User: The target is the HTH rpiR-type domain-containing protein from Thomasclavelia, possibly one domain of it, and the binder is a nanobody. Residues are numbered straight along each chain as shown.

Target sequence: MLIIQKMEVIKLSSNEEIIKNFILENKEQLKNLTLKQIAAKIYVSPAALVVFAKKIGYSGWNQFKEDFILELQYLNSHFQQIDAILLLIARIIS

Starting nanobody: QVQLQESGGGLVQPGGSLRLSCAASGTISSSYYLGWYRQAPGKERELVASILNNGDTYYAESVEGRFTISRDNVKNTLYLQMNSLKPEDTAMYYCRDIVRNSWGQGTQVTVSS

Predicted complex (target, then binder):
């Protein structure tokens, strides 16, 4: 199960929902933000980010962040390939 | 920004079927994780079904075998086929671009005799 799927299936607290929403809305900036910077932006403790990462199944925030960034790169690359193929097929059919 | 508009809701008898549609305005090229959610009165909004850009699907246990999610990237549309409907399926149904965190306005489904 992908990390993005886990975040939608696992029951999250109010603070954990805030963390999830920030991650999804700021996915392109995520690799450039430290744990402390994220905590400050969304008014949660740095410990809350660590708790969130552990709830998703990671040993800590950095492991979660690195794997999530790789997952987003996979999804973006795969999506662009599929979309290009579908546009080509639509052109041939029409 | 992707704008989402649901349609196809209505009143249906138990055991009946409905097909919900979600039209997306804007480019579908950036919508790689889409889902249907529902919210009954007095309950939390819940994930019903989701679909990734590679075609992988997820279904809530309560709807598995009865509901089918699909997407048509050519028509820029997400679908939810709902069969064997039960009164418990009565809710407002929302489509969502999960990655962008964009929601539609919802369409009401009512299952009543």
């Amino acid at each position: 199960m992908l990390i993005i799927q886990k975040m939608e299936v696992i029951k999250l607290s109010s603070n954990e929902e805030i963390i999830k929403n920030f991650i999804l809305e700021n996915k392109e900036q995520l690799k450039n933000l430290t744990l402390k910077q994220i905590a400050a932006k969304i008014y949660v403790s740095p410990a809350a980010l660590v708790v969130f990462a552990k709830k998703i199944g990671y040993s800590g925030w950095n492991q979660f962040k690195e794997d999530f960034i790789l997952e987003l790169q996979y999804l973006n690359s795969h999506f662009q390939q599929i979309d290009a193929i579908l546009l080509l097929i639509a052109r041939i059919i029409s | 920004q992707v704008q989402l508009q649901e349609s196809g809701g209505g009143l249906v008898q138990p055991g009946g079927s409905l097909r919900l549609s979600c039209a997306a305005s804007g480019t579908i090229s950036s919508s790689y994780y889409l889902g249907w959610y529902r919210q009954a009165p007095g309950k939390e909004r819940e994930l019903v079904a989701s679909i990734l850009n590679n075609g992988d699907t997820y279904y809530a246990e309560s709807v598995e075998g009865r509901f089918t999610i699909s997407r048509d990237n050519v028509k820029n549309t997400l679908y939810l086929q709902m069969n064997s409907l039960k009164p418990e399926d009565t809710a407002m149904y929302y489509c969502r671009d999960i990655v962008r965190n964009s929601w539609g306005q919802g369409t009401q489904v009512t299952v009543s005799s």

Structures and effects alike are computed: each effect is read from how a structure prediction model rates the interface, and no experiment has confirmed any of them. The first variant is S30N + Y32P + Y58I, two mutations in CDR1 and one in CDR2. What did the old residues touch, and what happens?

Model: The model finds no reliable placement for the starting nanobody, so contacts for Ser30, Tyr32 and Tyr58 can't be read. With the three mutations together, the modelled interaction gets stronger, and this variant becomes the parent sequence. Pro32 now sits against the target's Leu75 and Phe79, Ile58 lies on Gln5 and Val9, and Asn30 lightly meets Phe79. Pro32 and Ile58 probably suit these largely nonpolar neighbors, but the three changes can't be ranked against each other.

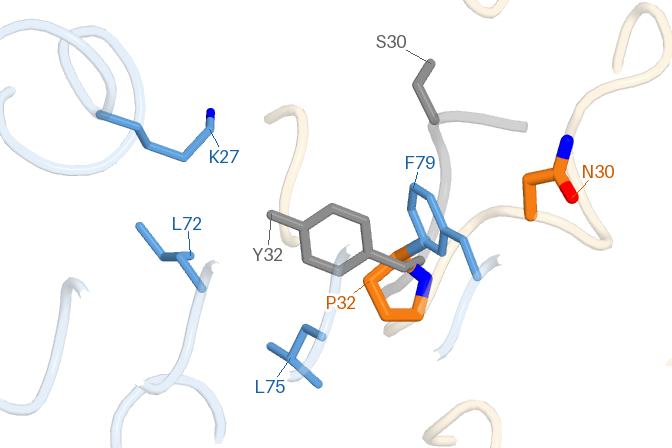
S30N + Y32P near the target's Lys27, Leu72, Leu75 and Phe79, with old side chains gray, new ones orange and target residues blue. Dashes in these pictures mark polar contacts in a single prediction; the description keeps to bonds found in a majority of the models.

User: Next is S29D + L52I + V99D, one mutation in each CDR. What is at stake?

Model: In the parent sequence, Ser29 grazes Phe79, Leu52 rests on Leu2 and Gln5, and Val99 covers Ile4 while its backbone hydrogen-bonds to Lys27. Predicted affinity is much lower for this variant, and the model loses its reliable placement. The parent sequence stays. Asp99 would put a negative charge where Val99 met the greasy Ile4, which may contribute, but the three mutations are not separated.

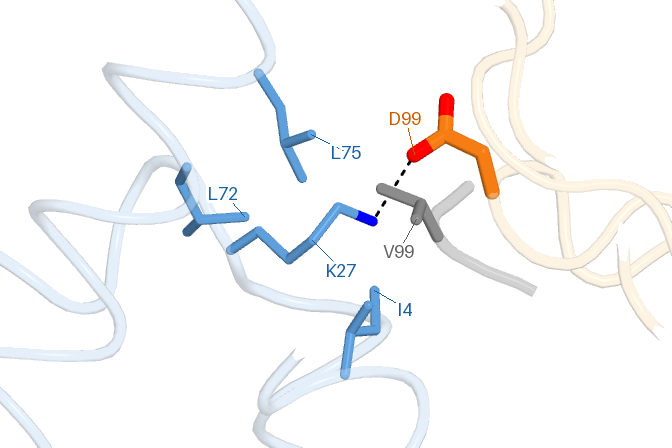
V99D with the target's Ile4, Lys27, Leu72 and Leu75.

User: What about S29Y + Y33S + D56K? That changes two CDR1 residues and one in CDR2.

Model: Tyr33 is the main contact here, lying over Ile4 and Gln5. Ser29 only brushes Phe79, and Asp56 has no lasting contact with the target. The combination is predicted to weaken binding greatly, again with no dependable placement, so it is not carried forward. Serine is too small to replace the surface of a tyrosine, a likely part of the loss, though Tyr29 and Lys56 can't be cleared.

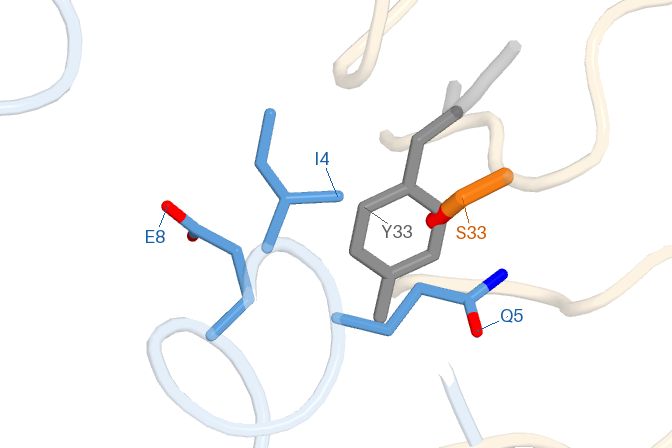
Y33S with the target's Ile4, Gln5 and Glu8.

User: Now a single mutation, P32F in CDR1. Pro32 lies against Leu75 and Phe79, so could an aromatic ring do the same job?

Model: Not according to the model. The modelled interaction gets far weaker and the placement is no longer reliable, so proline is kept. Both side chains are nonpolar, so polarity doesn't account for the result; phenylalanine's greater bulk may be what this spot fails to accommodate.

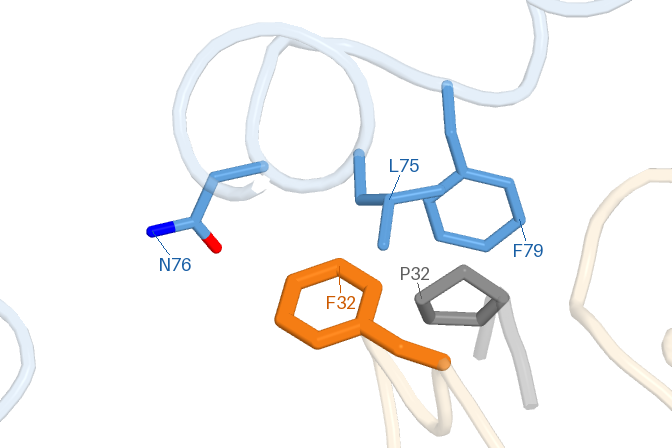
P32F with the target's Leu75, Asn76 and Phe79.

User: I58S tests CDR2 alone. Ile58 touches Gln5 and Val9. Does a small polar residue serve there?

Model: This variant is predicted to weaken binding by a large margin. No trustworthy placement remains, and Ile58 stays in the parent sequence. Serine offers little nonpolar surface to Val9, which probably explains at least part of the drop.

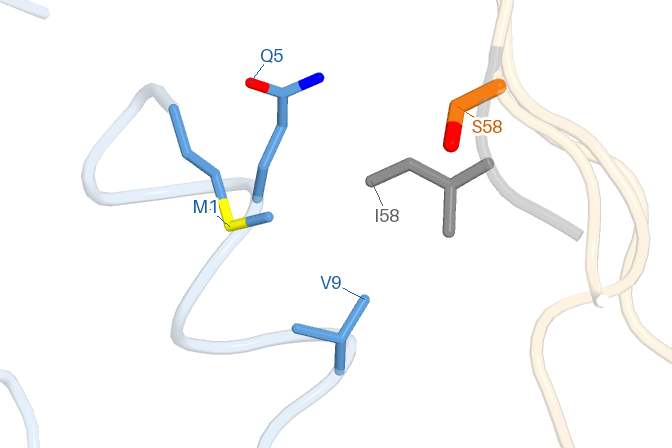
I58S with the target's Met1, Gln5 and Val9.

User: Y33R returns to the CDR1 tyrosine over Ile4 and Gln5, this time alone. Arginine is long and positively charged, and Glu8 is in the neighborhood. Does that help?

Model: Predicted affinity falls sharply, and the model can't place the variant with confidence. The parent sequence is unchanged. Arginine has the length but not the aromatic ring, and its charge is probably a poor match for Ile4.

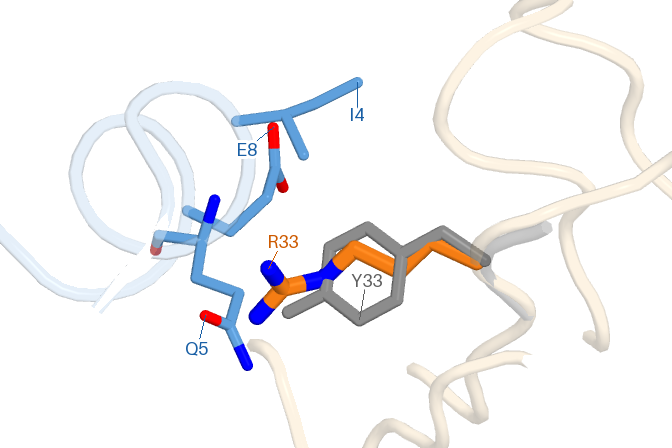
Y33R, laid onto the parent's pose, with the target's Ile4, Gln5 and Glu8.

User: R96Y is in CDR3. What does Arg96 do before the change?

Model: It forms a salt bridge with the target's Glu8, although the target's Lys20, also positive, is close by. With tyrosine instead, the modelled interaction becomes much weaker and the reliable placement disappears, so Arg96 remains. Tyrosine is neutral and can't form that salt bridge, the likeliest reason for the loss.

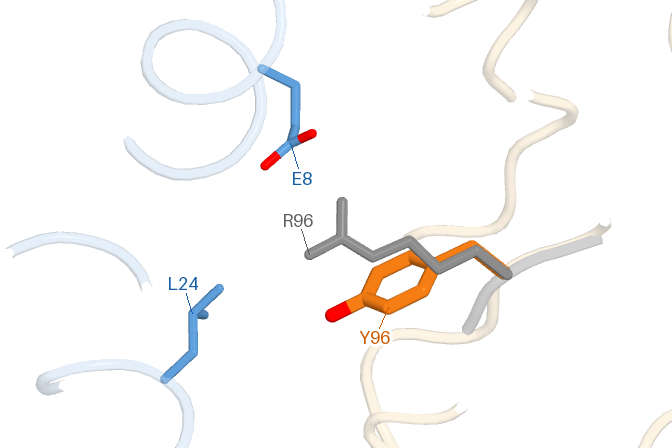
R96Y, laid onto the parent's pose, with the target's Glu8 and Leu24.

User: N53F changes CDR2. Asn53 makes only slight contact with Leu75, His78 and Phe79. What does a large aromatic residue do there?

Model: It is predicted to strengthen binding, and N53F joins the parent sequence. Phe53 now lies against Tyr74, Leu75 and His78, while Asn30 in CDR1 picks up a contact with Ile82. A broad aromatic side chain probably suits this patch better than a small polar one.

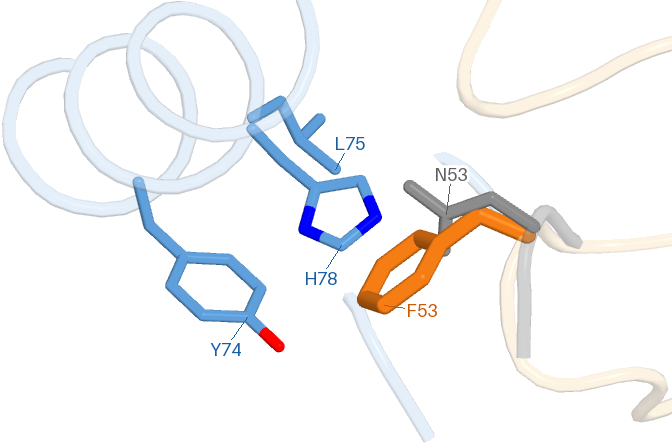
N53F with the target's Tyr74, Leu75 and His78, the old binder laid onto the new pose.

User: Y33F is a subtle one: it removes only the hydroxyl from the tyrosine over Ile4 and Gln5. Is the ring enough?

Model: Apparently it isn't. Predicted affinity is far lower, and the placement becomes unreliable, so Tyr33 stays. The hydroxyl seems to matter, but the parent's listed contacts show no hydrogen bond from Tyr33 to the target, so they don't explain why.

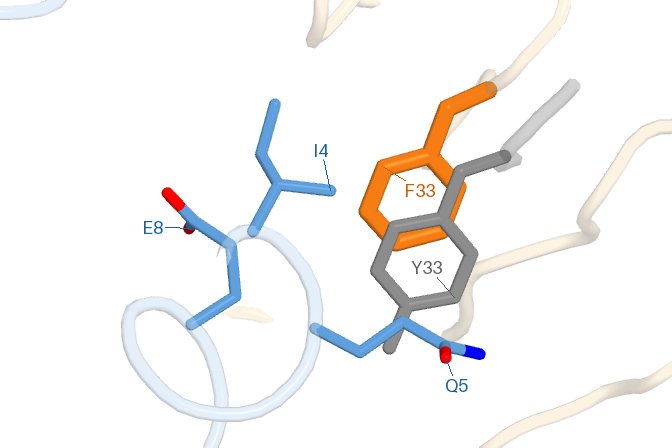
Y33F with the target's Ile4, Gln5 and Glu8.

User: F53Q puts a polar side chain at the CDR2 position where Phe53 now covers Tyr74, Leu75 and His78. Does glutamine hold on to them?

Model: No, the modelled interaction weakens, plainly though not drastically, and Phe53 is retained. Gln53 keeps no steady contact with the target. The loss of aromatic, nonpolar surface is a reasonable explanation.

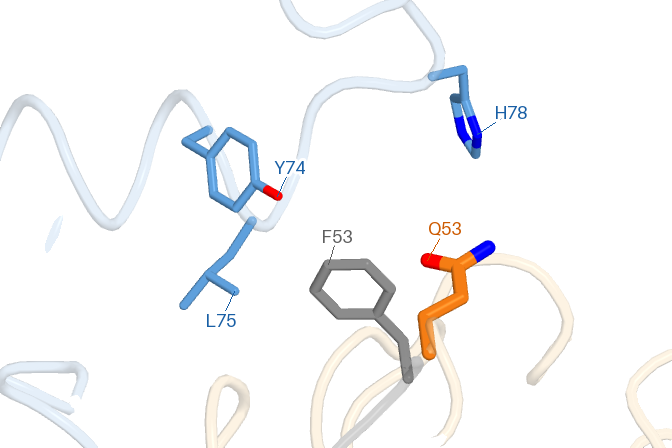
F53Q with the target's Tyr74, Leu75 and His78.

User: R96K keeps the positive charge in CDR3 that bridges to Glu8 and sits near Lys20. Does it matter which basic residue is there?

Model: The model prefers lysine: this variant is predicted to strengthen binding, and K96 enters the parent sequence. Lys96 keeps the salt bridge with Glu8 and the awkward closeness to Lys20. Since the listed contacts are the same before and after, they don't explain the gain.

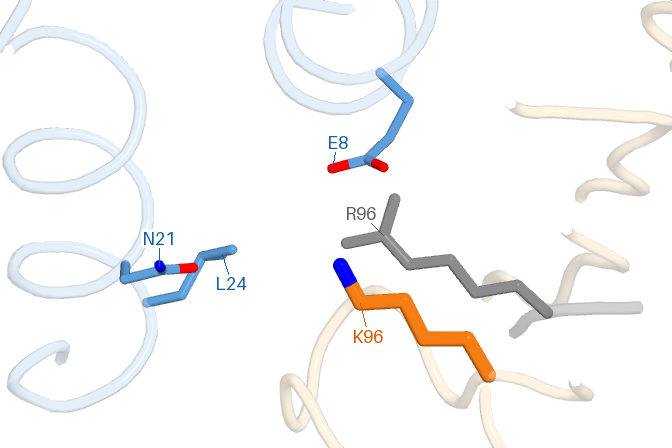
R96K with the target's Glu8, Asn21 and Leu24.

User: F53D places a negative charge at the CDR2 position that rests on Tyr74, Leu75 and His78. What follows?

Model: A large drop in predicted affinity, so Phe53 stays. Asp53 loses all three of those contacts and lies against Phe79 instead. A small charged side chain is probably a poor partner for such an aromatic and nonpolar surface.

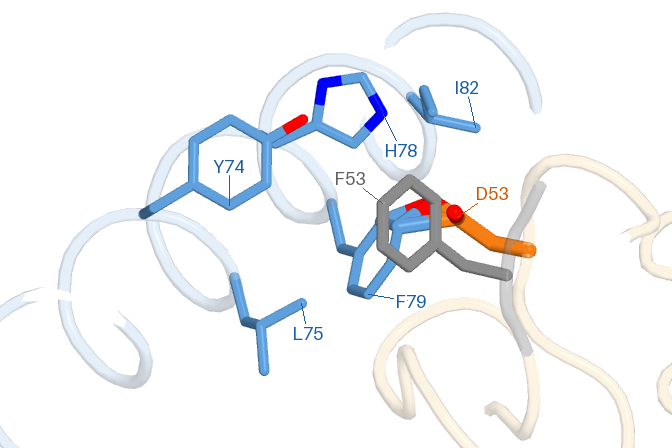
F53D with the target's Tyr74, Leu75, His78, Phe79 and Ile82.

User: V99Y enlarges a CDR3 residue. Val99 covers Ile4, and its backbone hydrogen-bonds to Lys27. Does a bigger, aromatic side chain fit?

Model: It does in the model. The modelled interaction gets stronger, and V99Y is carried forward. Tyr99 keeps the Ile4 contact and the backbone hydrogen bond, and extends over Lys27 and Leu75 as well. Asn101, also in CDR3, gains contact with Glu25. The larger side chain's extra reach is a likely source of the benefit.

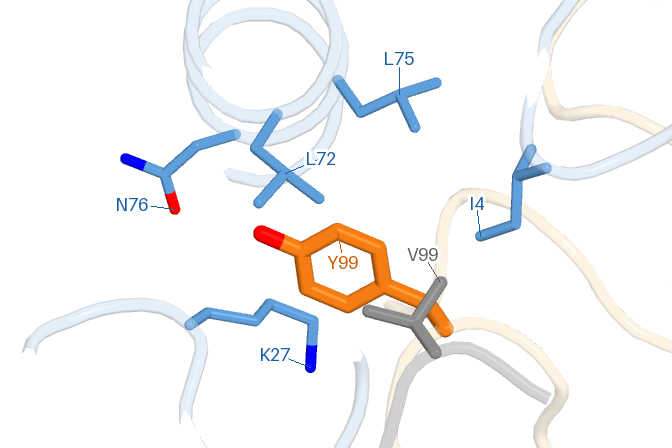
V99Y with the target's Ile4, Lys27, Leu72, Leu75 and Asn76.

User: Y99L asks whether any large nonpolar residue will do at that position, now that Tyr99 touches Ile4, Lys27 and Leu75.

Model: Predicted affinity is lower, a clear step down but not a collapse, so Tyr99 is kept. Leu99 still reaches Ile4, Lys27 and Leu75, and the backbone hydrogen bond to Lys27 survives. What goes missing is Asn101's packing against Glu25. Leucine lacks tyrosine's aromatic ring and hydroxyl, which may matter, but the direct contacts at position 99 don't show how.

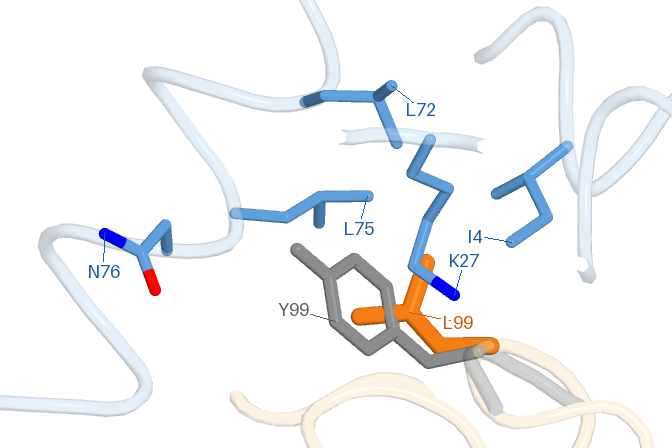
Y99L with the target's Ile4, Lys27, Leu72, Leu75 and Asn76.

User: S31L + L52M + N101G touches all three CDRs. What do the old residues contribute?

Model: Asn101 is the busiest, hydrogen-bonding to Asn21 and Glu25 and lying against Leu24 and Glu25. Leu52 covers Leu2, and Ser31 just reaches Phe79. Together the mutations are predicted to weaken binding severely, and the parent sequence stands. Gly101 and Leu31 have no steady target contact, and Pro32 loses Leu75, whereas Met52 keeps Leu2 and adds Gln5. Glycine has no side chain to replace asparagine's contacts, a plausible contributor, but the shares can't be divided.

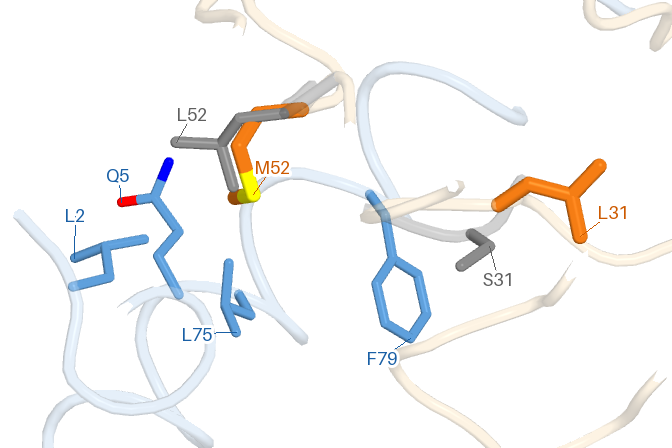
S31L + L52M with the target's Leu2, Gln5, Leu75 and Phe79.

User: P32L + F53N + K96R restores the starting residues at 53 and 96 and tries leucine at 32. Pro32 touches Leu75 and Phe79, Phe53 covers Tyr74, Leu75 and His78, and Lys96 bridges to Glu8. How does it fare?

Model: The modelled interaction is far weaker, and none of the three is adopted. Leu32 keeps Leu75 but loses Phe79, Asn53 has only a faint touch on Leu75, and Arg96 retains the salt bridge near Lys20. Elsewhere, Leu52 gains Gln5, while Tyr99 trades Leu75 for Leu72 and a hydrogen bond to Asn76. The shrunken contact at 53 probably hurts, in line with the earlier gain from N53F, but P32L was not tested alone.

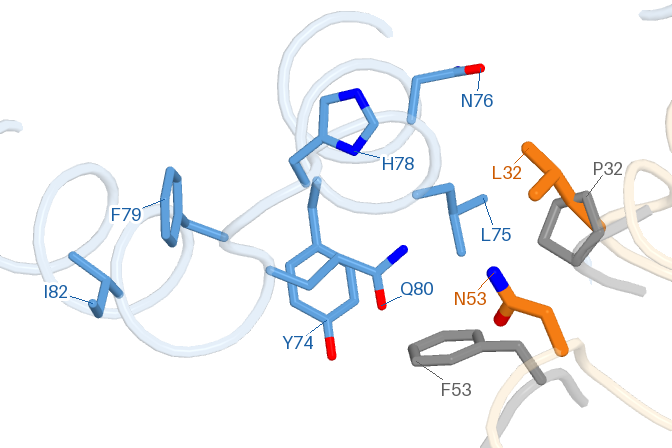
P32L + F53N with the target's Tyr74, Leu75, Asn76, His78, Phe79, Gln80 and Ile82.

User: Y99K puts a long, positively charged side chain in CDR3, where Tyr99 meets Ile4, Lys27 and Leu75. Is length what counts?

Model: Length alone doesn't rescue it. Predicted affinity drops heavily, the placement is no longer dependable, and Tyr99 stays in the parent sequence. A lysine here would bring its positive charge toward the target's Lys27, so repulsion is a likely factor.

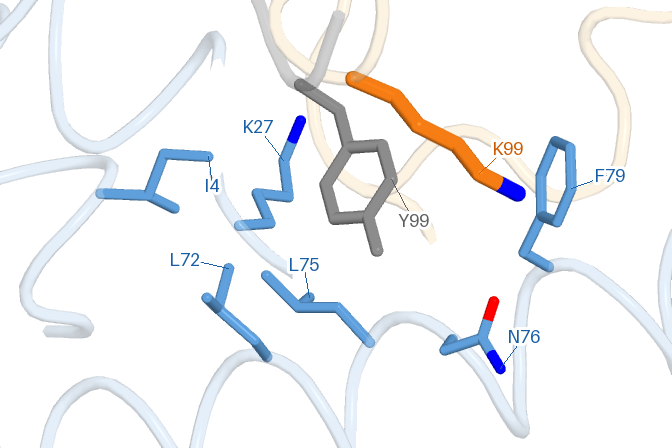
Y99K, laid onto the parent's pose, with the target's Ile4, Lys27, Leu72, Leu75, Asn76 and Phe79.

User: N30E + I98T + Y99L combines a CDR1 mutation with two in CDR3. Asn30 touches Phe79, Ile98 covers Ile4 and Glu8, and Tyr99 has the contacts just described. What is the effect?

Model: The variant is predicted to weaken binding drastically, with no reliable placement, so the parent sequence is retained. Y99L alone cost less than this, so the other two mutations, or the combination, appear to add to the damage. Threonine's smaller, more polar side chain may serve Ile4 less well, but neither N30E nor I98T was isolated.

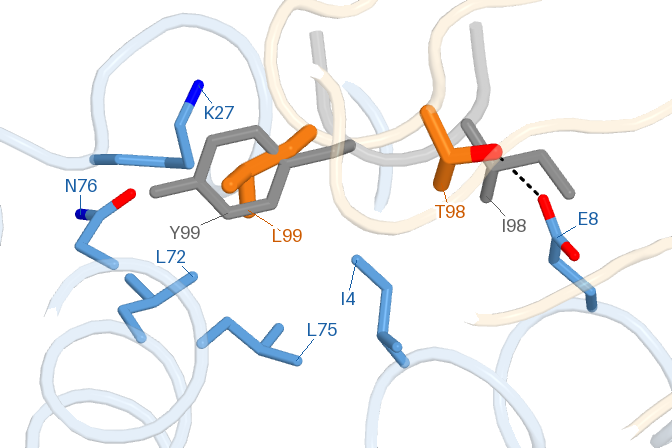
I98T + Y99L with the target's Ile4, Glu8, Lys27, Leu72, Leu75 and Asn76.

User: Which sequence is the best overall, and how does it compare with the start?

Model: It is the parent sequence as it now stands, with S30N, Y32P, N53F, Y58I, R96K and V99Y. Its predicted affinity is far higher than the starting nanobody's, and the model places it with confidence.

Best sequence: QVQLQESGGGLVQPGGSLRLSCAASGTISNSPYLGWYRQAPGKERELVASILFNGDTIYAESVEGRFTISRDNVKNTLYLQMNSLKPEDTAMYYCKDIYRNSWGQGTQVTVSS

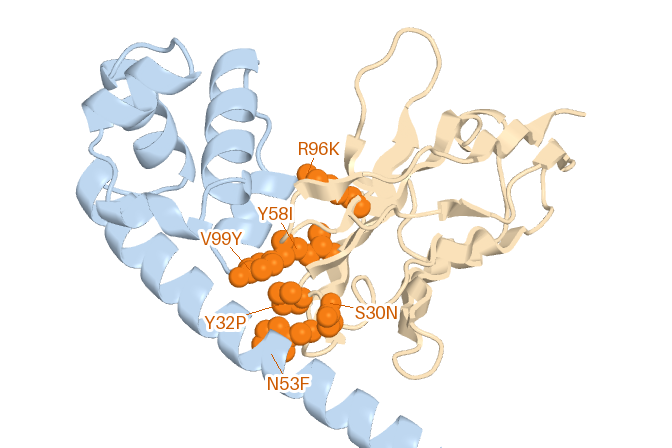
The whole complex, target pale blue and nanobody pale orange, with side chains that differ from the start as orange spheres.

User: What does this target want from a binder?

Model: The predictions favor nonpolar and aromatic side chains over the target's greasy patches, with a few well-placed polar groups. Around Ile4 and Gln5, they favor Tyr33 intact: phenylalanine and arginine each fail there alone, as does serine in a combination. Ile58 should stay nonpolar beside Val9. Ile98 also covers Ile4, but its importance is less certain because it changed only alongside other residues.

Over Tyr74, Leu75 and His78, a large aromatic residue at 53 is favored over asparagine, glutamine or aspartate. Nearby, proline at 32 does better than phenylalanine; leucine was tried only in company. At 99, tyrosine beats valine and leucine, and lysine fares badly near the target's Lys27.

Position 96 needs a positive charge for Glu8, with lysine preferred to arginine. Asn101 looks valuable for its contacts with Asn21, Leu24 and Glu25, though its loss was never tested alone. In the framework, Tyr37 hydrogen-bonds to Glu8 and Glu44 forms a salt bridge with Lys11; neither was varied, so keeping them is simply the cautious choice.

What the predictions advise against is charge or small polar groups on the nonpolar patches, extra positive charge beside Lys27, and the assumption that matching contacts guarantee matching strength: Y99L and R96K both shifted the predicted affinity while their own listed contacts stayed the same.